The target was a FeoA-like domain from a ferrous iron transporter protein of a Candidatus Aminicenantes bacterium: MVTIDLVDAPANTELEVLEINAGKTAKKRLISMGIHTGDKLIKYEGASWGPVLVKNITLNSTKIAIGRGLALRIWVGYAAKENS

The starting binder was a nanobody of 121 residues: QVQLVESGGGLVQAGGSLRLSCTASGYFSSILTLAWYRQAPGKERELVAAINRRGNTLYADSVKGRFTISRDNTKNTVSLQMDSLKPEDTAVYYCNALIYDRGTGEEILFWGQGTQVTVSS

Co-folded model of the target and the binder:
């Protein structure tokens, strides 16, 4: 299991939301957008700037745009290759 | 190429403190995540704490309020301050780094060799 923030997480990879390390208001906003601890997300490919685009696989959501400042505070996990 | 070297482990009495340190060396583009994992005999390896390159942290529930992770980006060093240690904290502690390899465009996970922490009752 690899642990990383959502901004640096790889695109087109199933990600599990581990923790949202943000203030109460920001957490409530993420919950209202459909992002919860334990949910499975997939990140779309995008530019190195601008919002992070995800789909919540668990909820079968539409595309969700998350500002990069907020995305930096979302910790996710995924199964990655180790150096073999 | 990339090496992670841990230090600071040892034997300590319950209620005591230890500070672990880990330094990344070698050739790499950037370190995305630095983390500490631990493994007690007969148990699976578990995440203890992680820190990203922006300074945001993640802690296992069992260590919140007692352990503090920090990083020094100028020295590529991550530390784990462990306070109020309990016998159940006894384990081998592993430094872990997720490193972006610009050459392949891949994120590669590296492990240290581990340092023993023993907390006596």
């Amino acid at each position: 299991m690899v642990t990383i923030d959502l901004v640096d997480a790889p695109a087109n990879t199933e990600l599990e939301v581990l923790e949202i390390n943000a203030g109460k208001t920001a957490k409530k906003r993420l919950i209202s957008m459909g992002i919860h601890t334990g949910d499975k997300l997939i990140k779309y490919e995008g530019a190195s700037w601008g919002p992070v685009l995800v789909k919540n696989i668990t909820l079968n959501s539409t595309k969700i745009a998350i500002g990069r400042g907020l995305a930096l505070r979302i910790w996710v996990g995924y199964a990655a290759k180790e150096n073999s | 190429q990339v090496q992670l070297v841990e230090s600071g482990g040892g034997l300590v009495q319950a209620g005591g403190s230890l500070r672990l340190s880990c330094t990344a060396s070698g050739y790499f583009s950037s370190i995305l995540t630095l983390a500490w994992y631990r493994q007690a005999p007969g148990k699976e390896r578990e995440l203890v704490a992680a820190i990203n390159r922006r300074g945001n942290t993640l802690y296992a529930d069992s260590v919140k309020g007692r352990f503090t992770i920090s990083r020094d980006n100028t020295k590529n060093t991550v530390s784990l301050q462990m306070d109020s240690l309990k016998p159940e904290d006894t384990a081998v502690y592993y430094c872990n780094a997720l490193i972006y390899d610009r050459g392949t465009g891949e994120e590669i996970l590296f492990w240290g060799q581990g340092t023993q922490v023993t907390v006596s009752s």

The site comprised target strand residues Val2 to Asp5, Leu18, Glu19, Trp75 and Tyr78, helical Leu72 and Arg73, and loop residues Met1, Asp8, Pro10, Asn21 and Ala80 to Asn83. At the start, the binder's CDR1 lay against target Thr3, Ile4 and Asp8, its CDR2 gathered around Trp75, and its CDR3 reached Pro10 and both ends of the target chain.

Every structure and binding outcome here was computed, and none came from an assay. Numbering is sequential along each chain and follows no antibody scheme. Each step applied one or more swaps to the incumbent, the best design up to that point.

## Step 1: L32Y

For the L32Y variant, predicted affinity stayed about level with the starting design, which remained the incumbent. Binder Leu32, in CDR1, had rested against target Ile4 and Asp8, and tyrosine covered the same pair. The larger ring apparently fitted but found no new partner.

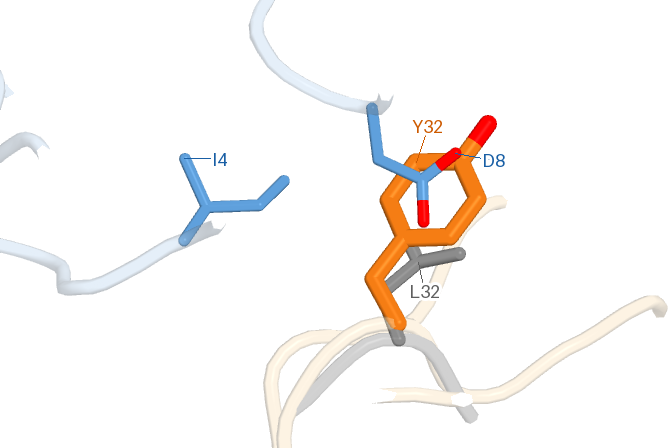
L32Y beside target Ile4 and Asp8, with the old side chain gray, the new one orange and target residues blue. Dashes in these pictures mark polar contacts in a single prediction; the text counts only contacts that most of the models share.

## Step 2: N52Y/E107M

Introducing N52Y/E107M gave far looser predicted binding, and the pair was dropped. Binder Asn52 had hydrogen-bonded to target Asp5 and the Leu72 backbone while touching Trp75. Binder Glu107 had touched target Pro10 and hydrogen-bonded to Tyr78. The variant could not be placed reliably on the target, so the loss of those bonds was only a possible cause.

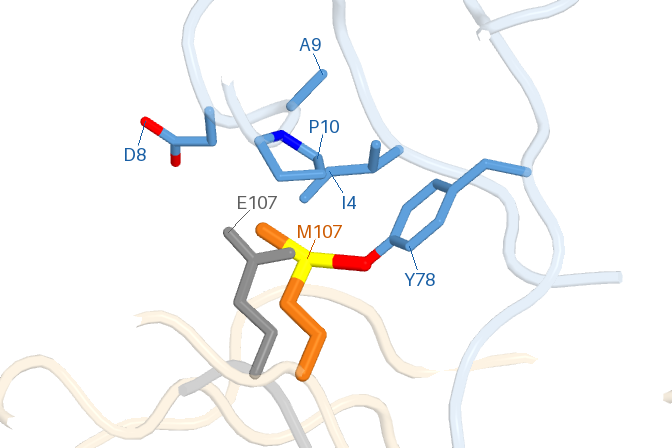
E107M with target Ile4, Asp8, Ala9, Pro10 and Tyr78.

## Step 3: L58K

The binder bearing L58K outperformed the incumbent in the predictions and replaced it. In CDR2, Leu58 had leaned on target Glu19 and Trp75. Lysine kept both contacts, reached target Thr3 and Leu18, and formed a salt bridge with Glu19. It probably suited this spot because its hydrocarbon stem could pack much as leucine had while its charged tip paired with the acid.

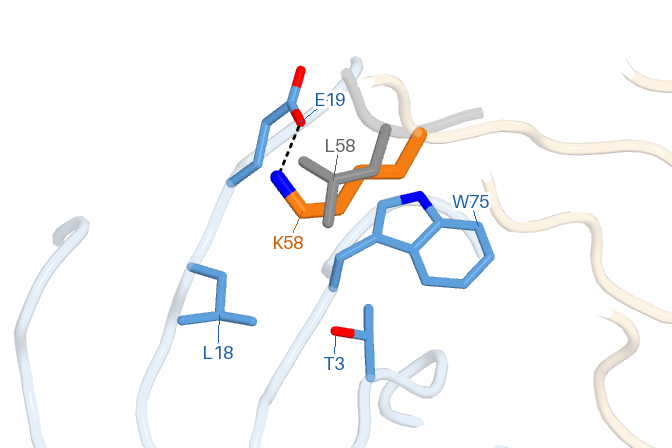
L58K with target Thr3, Leu18, Glu19 and Trp75.

## Step 4: T33P/F110W

Predicted affinity after T33P/F110W was essentially unchanged, and the incumbent stayed. Binder Thr33 and Phe110 had only grazed the target in that design, whereas Pro33 settled against target Ile4 and Trp110 against Asn83. Elsewhere, binder Leu32 and Leu98 lost their packing with target Asp8 and Ile4, respectively, so gains and losses may have cancelled.

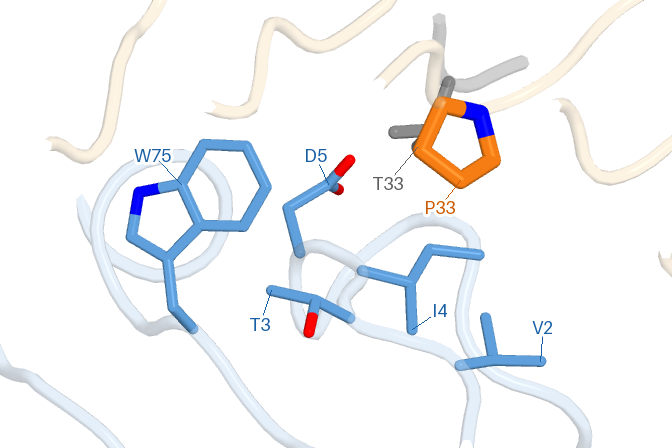
T33P with target Val2, Thr3, Ile4, Asp5 and Trp75.

## Step 5: L109R

As a result of L109R, computed affinity decreased, and the swap was discarded. In CDR3, Leu109 had lain against target Val2 and Ala80. Arginine kept Val2, gave up Ala80, and added a salt bridge to target Glu82 and a hydrogen bond to the Met1 backbone. New polar contacts do not guarantee a gain: these may not have repaid the cost of drawing a charged group away from water.

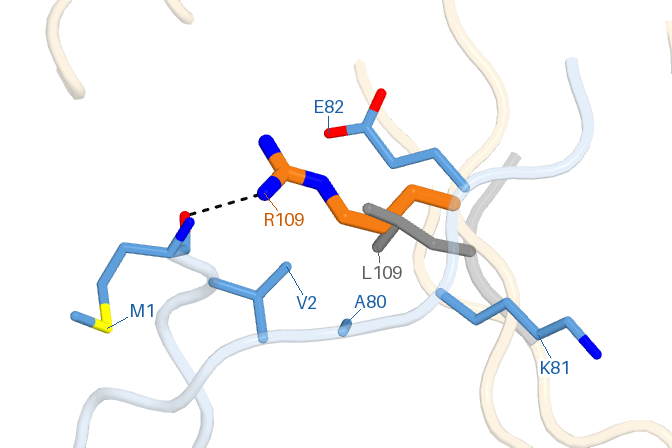
L109R with target Met1, Val2, Ala80, Lys81 and Glu82.

## Step 6: L32N/N52W

Carrying L32N/N52W, the binder was predicted to bind far worse than the incumbent and was set aside. Binder Leu32 had touched target Asp8, and Asn52 had fitted among target Asp5, Leu72 and Trp75. No dependable complex emerged. As in step 2, a ring had replaced the small amide at position 52, which suggested crowding, although each case included a second swap.

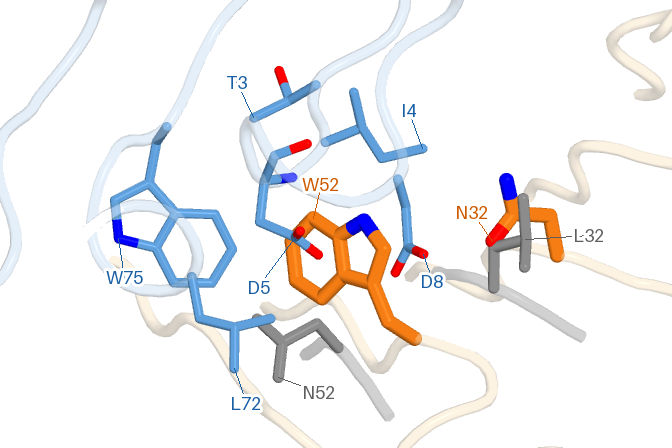
N52W and L32N with target Thr3, Ile4, Asp5, Asp8, Leu72 and Trp75.

## Step 7: A50F/E107W

For the A50F/E107W variant, predicted affinity fell steeply, and neither swap was kept. Binder Ala50 had sat against target Trp75, while Glu107 had only skimmed the area around target Pro10. Where a methyl group already reaches the target, a phenyl ring may have no room. Without a trustworthy model of the complex, however, the cause stayed open.

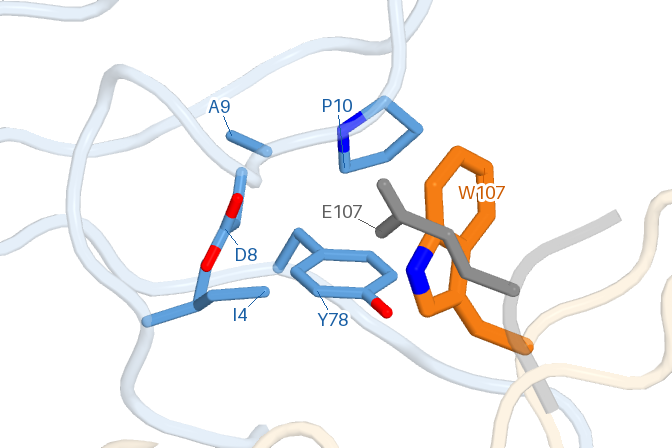
E107W with target Ile4, Asp8, Ala9, Pro10 and Tyr78.

## Step 8: I51W/R53K

Introducing I51W/R53K produced much looser modelled binding, so the incumbent stood. Binder Ile51 had scarcely reached target Trp75, and tryptophan found no lasting contact. Binder Arg53 had formed a salt bridge with target Asp8, which Lys53 merely brushed. Binder Arg54 took over that bridge, leaving target Leu72 and approaching the like-charged Arg68, while binder Asn52 lost its bond to the Leu72 backbone. The pair seemed to have disturbed CDR2 more widely.

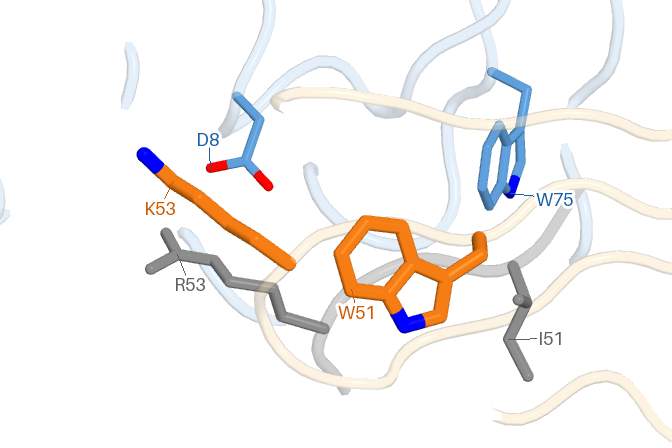
R53K and I51W with target Asp8 and Trp75.

## Step 9: K58I

The binder bearing K58I underperformed the incumbent in the predictions, so Lys58 stayed. Isoleucine still touched target Glu19 and Trp75, but it lost the salt bridge and the reach to Thr3 and Leu18. New hydrogen bonds elsewhere, including one from binder Asn56 to target Asn21, apparently did not compensate.

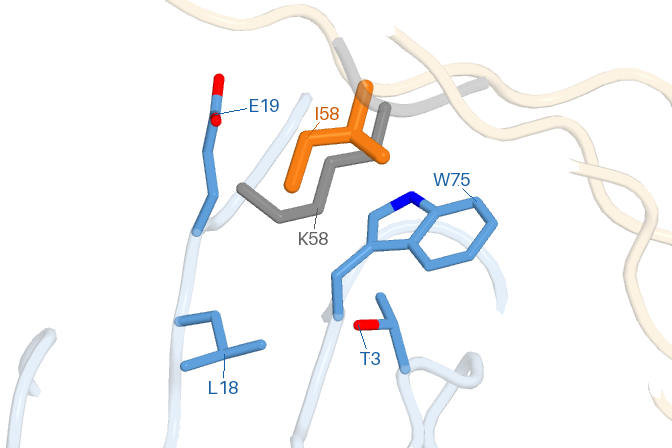
K58I with target Thr3, Leu18, Glu19 and Trp75.

## Step 10: K58M

Predicted affinity after K58M was reduced, and lysine was again retained. Methionine made a useful comparison because it is long and flexible like lysine but uncharged. It preserved packing with target Leu18, Glu19 and Trp75, lacking only the Thr3 contact and the salt bridge. That pointed to charge as a likely source of lysine's advantage.

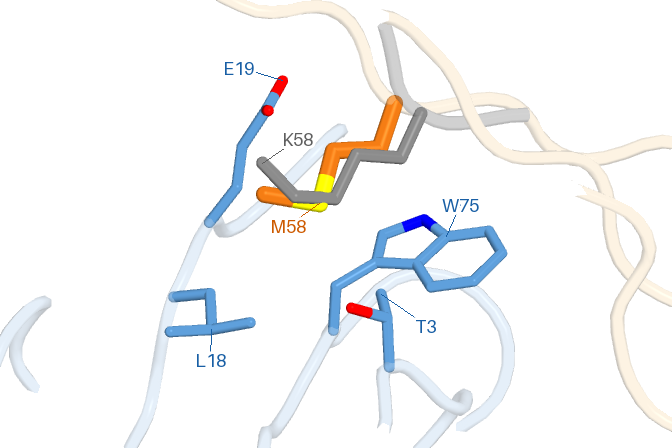
K58M with target Thr3, Leu18, Glu19 and Trp75.

## Step 11: N56F/T57W

As a result of N56F/T57W, computed affinity decreased, and both swaps were dropped. Binder Phe56 pressed against target Leu72 and Arg73, which Asn56 had hardly touched. Binder Trp57 kept threonine's backbone hydrogen bonds to target Asn21 and Trp75 and added packing against Asn21. Although binder Leu47 lost touch with target Thr3, the contacts did not readily explain the decline.

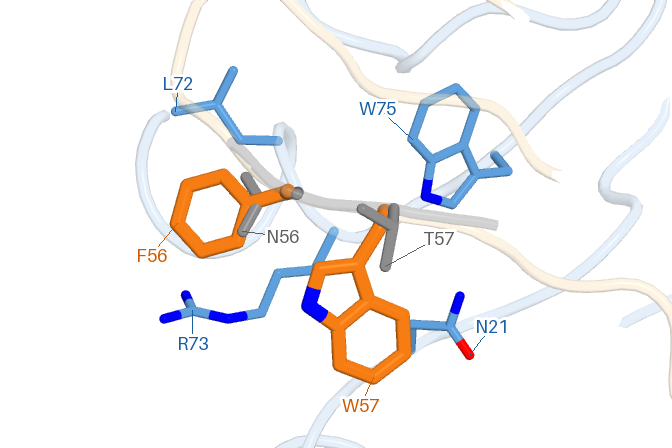
N56F and T57W with target Asn21, Leu72, Arg73 and Trp75.

## Step 12: L32I/R54L

Carrying L32I/R54L, the binder was expected to bind much like the incumbent, which kept its place. Binder Ile32 touched target Asp8 as leucine had. Binder Leu54 preserved arginine's contact with target Leu72 and extended to Arg73, suggesting that position 54 could do its packing without a positive charge.

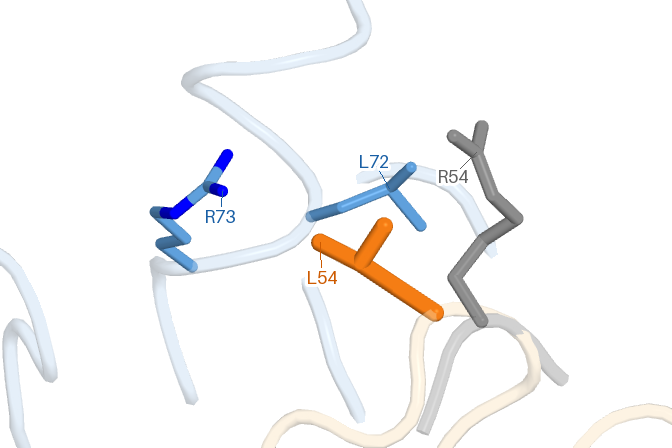
R54L with target Leu72 and Arg73.

## Step 13: R53K/K58I

For the R53K/K58I variant, predicted affinity fell below the incumbent's, and the pair was discarded. Binder Lys53 maintained the salt bridge to target Asp8 this time, while Ile58 again forfeited the one to target Glu19. K58I alone had caused a decline in step 9, so it could account for this one without any harm from R53K.

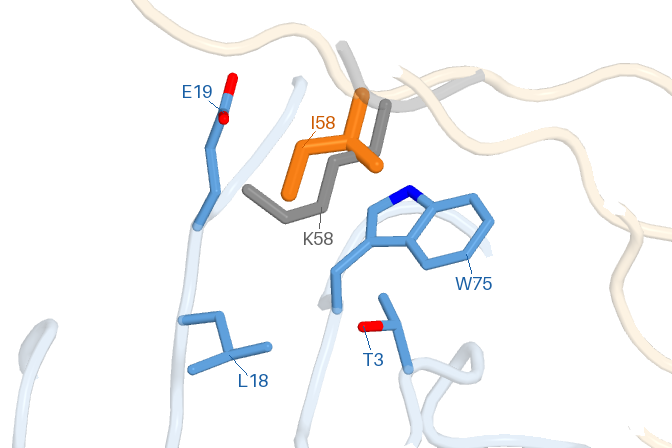
K58I with target Thr3, Leu18, Glu19 and Trp75.

## Step 14: T33V/L109S

Introducing T33V/L109S gave tighter predicted binding, and the variant became the incumbent. At binder position 33, valine put a methyl in place of threonine's hydroxyl and turned a glancing contact with target Ile4 into nonpolar packing. Binder Ser109 gave up leucine's contacts with target Val2 and Ala80, lying instead against Glu82 and making backbone-to-backbone hydrogen bonds with Lys81 and Asn83. A smaller side chain may have let the two main chains approach, though neither swap was tested alone.

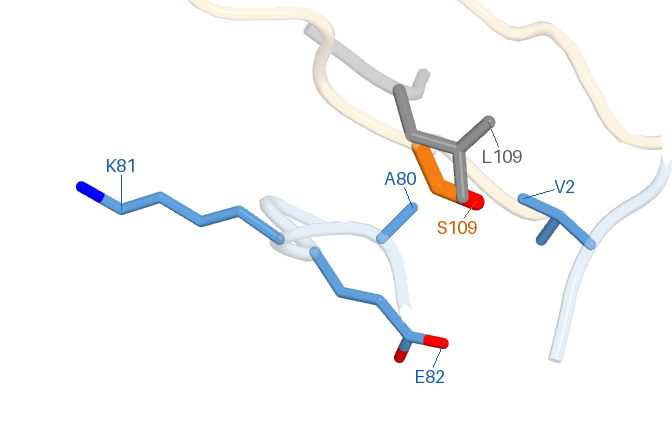
L109S with target Val2, Ala80, Lys81 and Glu82.

## Step 15: N56I/E107P

The binder bearing N56I/E107P was predicted to outperform the incumbent and was carried forward. Where binder Asn56 had made only faint contact, isoleucine nestled among target Asn21, Leu72, Arg73 and Trp75. Binder Pro107 surrendered glutamate's hydrogen bond to target Tyr78 but kept Pro10 and gained Ile4. Both swaps brought nonpolar surface to the interface, and proline may also have stiffened CDR3, but their contributions could not be separated.

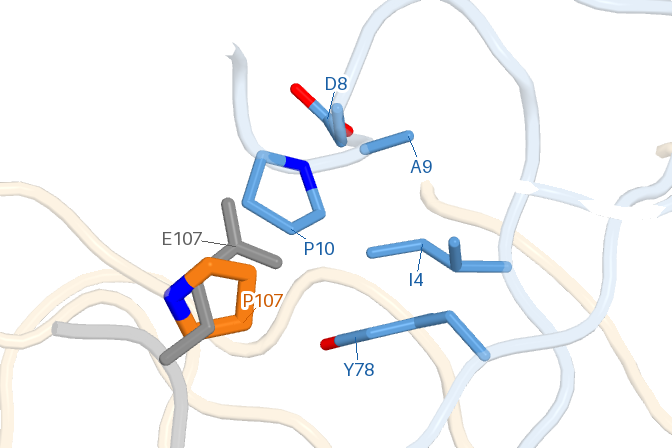
E107P with target Ile4, Asp8, Ala9, Pro10 and Tyr78.

## Step 16: L32F/E106D

Modelled affinity after L32F/E106D was about the same, so the swaps were not adopted. Binder Phe32 added target Ile4 to leucine's contact with Asp8. Binder Asp106, one carbon shorter than glutamate, lost the salt bridge to target Lys81 and touched Pro10 instead. The effects may have offset each other, or both may have been small.

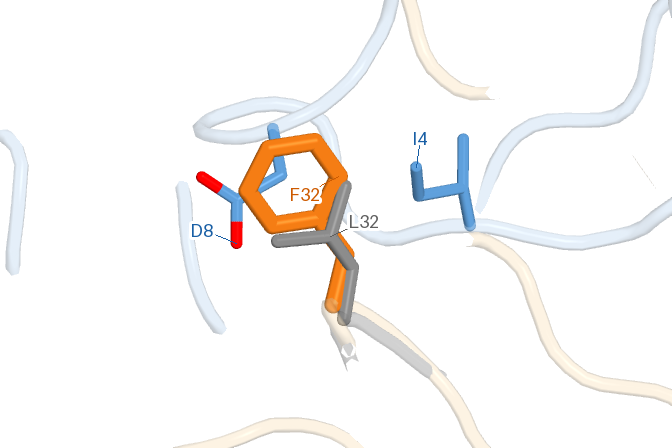
L32F with target Ile4 and Asp8.

## Step 17: N52H/L98F

As a result of N52H/L98F, predicted affinity decreased sharply, and the incumbent remained. Binder Asn52 had been hydrogen-bonded to target Asp5 and the Leu72 backbone, and binder Leu98 had covered target Val2 and Ile4. The variant had no convincing bound arrangement. This fitted the earlier trouble with rings at position 52, although the bulkier Phe98 could also have contributed.

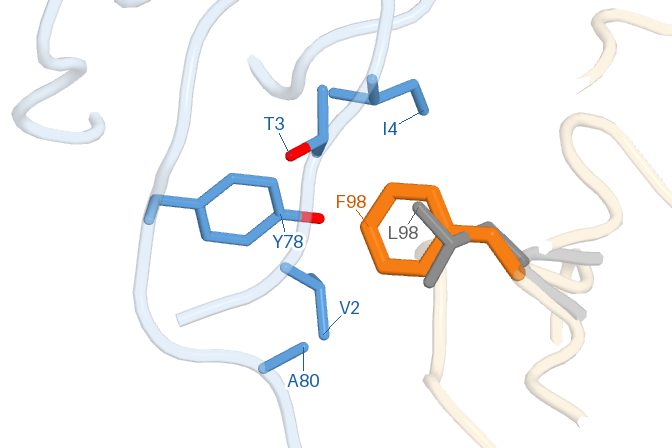
L98F with target Val2, Thr3, Ile4, Tyr78 and Ala80.

## Step 18: R54Y/P107H

Carrying R54Y/P107H, the binder was predicted to bind worse than the incumbent and was not kept. Binder Tyr54 rested on target Leu72 as arginine had. Binder His107 retained target Pro10 and hydrogen-bonded to the Asp8 backbone but lost Ile4, while binder Ile108 parted from target Glu82. Losing proline's compact fit was a plausible cause, though an effect of R54Y could not be excluded.

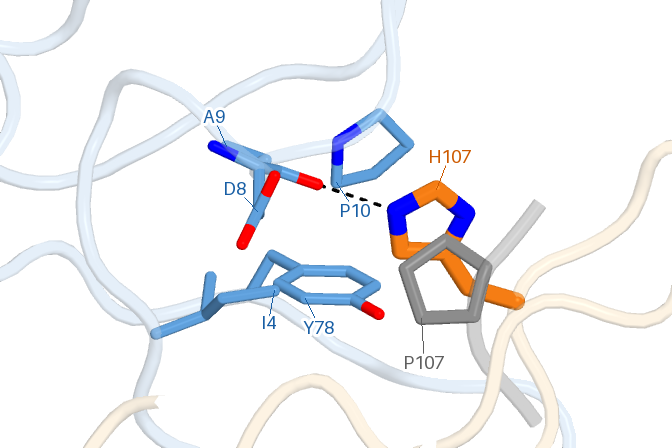
P107H with target Ile4, Asp8, Ala9, Pro10 and Tyr78.

## The resulting design

The best design was the one from step 15. It combined T33V/N56I/L58K/E107P/L109S, had a confidently modelled interface and was predicted to bind far better than the starting nanobody.

Its sequence was: QVQLVESGGGLVQAGGSLRLSCTASGYFSSILVLAWYRQAPGKERELVAAINRRGITKYADSVKGRFTISRDNTKNTVSLQMDSLKPEDTAVYYCNALIYDRGTGEPISFWGQGTQVTVSS

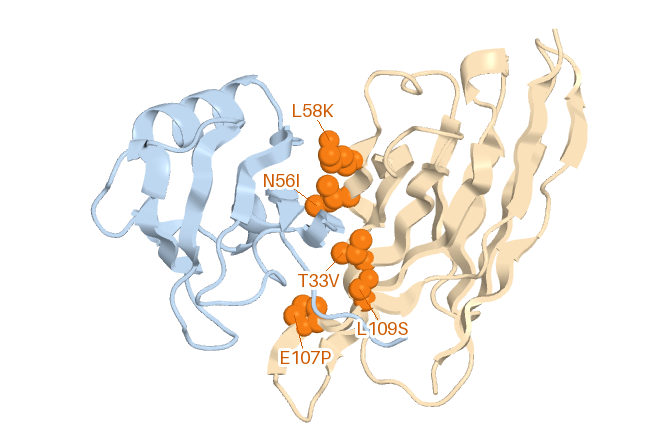
The whole final complex, with the target pale blue, the binder pale orange and the side chains that differ from the start as orange spheres.

## What the predictions favored

The predictions favored a CDR2 fitted closely around target Trp75, with small Ala50, hydrogen-bonding Asn52, branched nonpolar Ile56 and the backbone of Thr57. Positive side chains at binder positions 53 and 58 paired with target Asp8 and Glu19. Lys58 had the firmest support, since it beat leucine, isoleucine and methionine in single swaps.

Around target Ile4, the favored binder residues were nonpolar and modest in size: Val33, Leu98 and Pro107. Along the target's C-terminal loop, the best design used a small Ser109 that bonded through its backbone, with binder Glu106 pairing with target Lys81. The gains at positions 33, 56, 107 and 109 came in pairs, so their individual worth remained uncertain. Binder position 32 tolerated several hydrophobic side chains, and position 54 did not appear to need its charge.

The predictions argued against an uncharged residue at binder position 58 and arginine at 109. Above all, they cautioned against rings at binder positions 50 to 52: every variant with one fared far worse, although each also carried a second swap.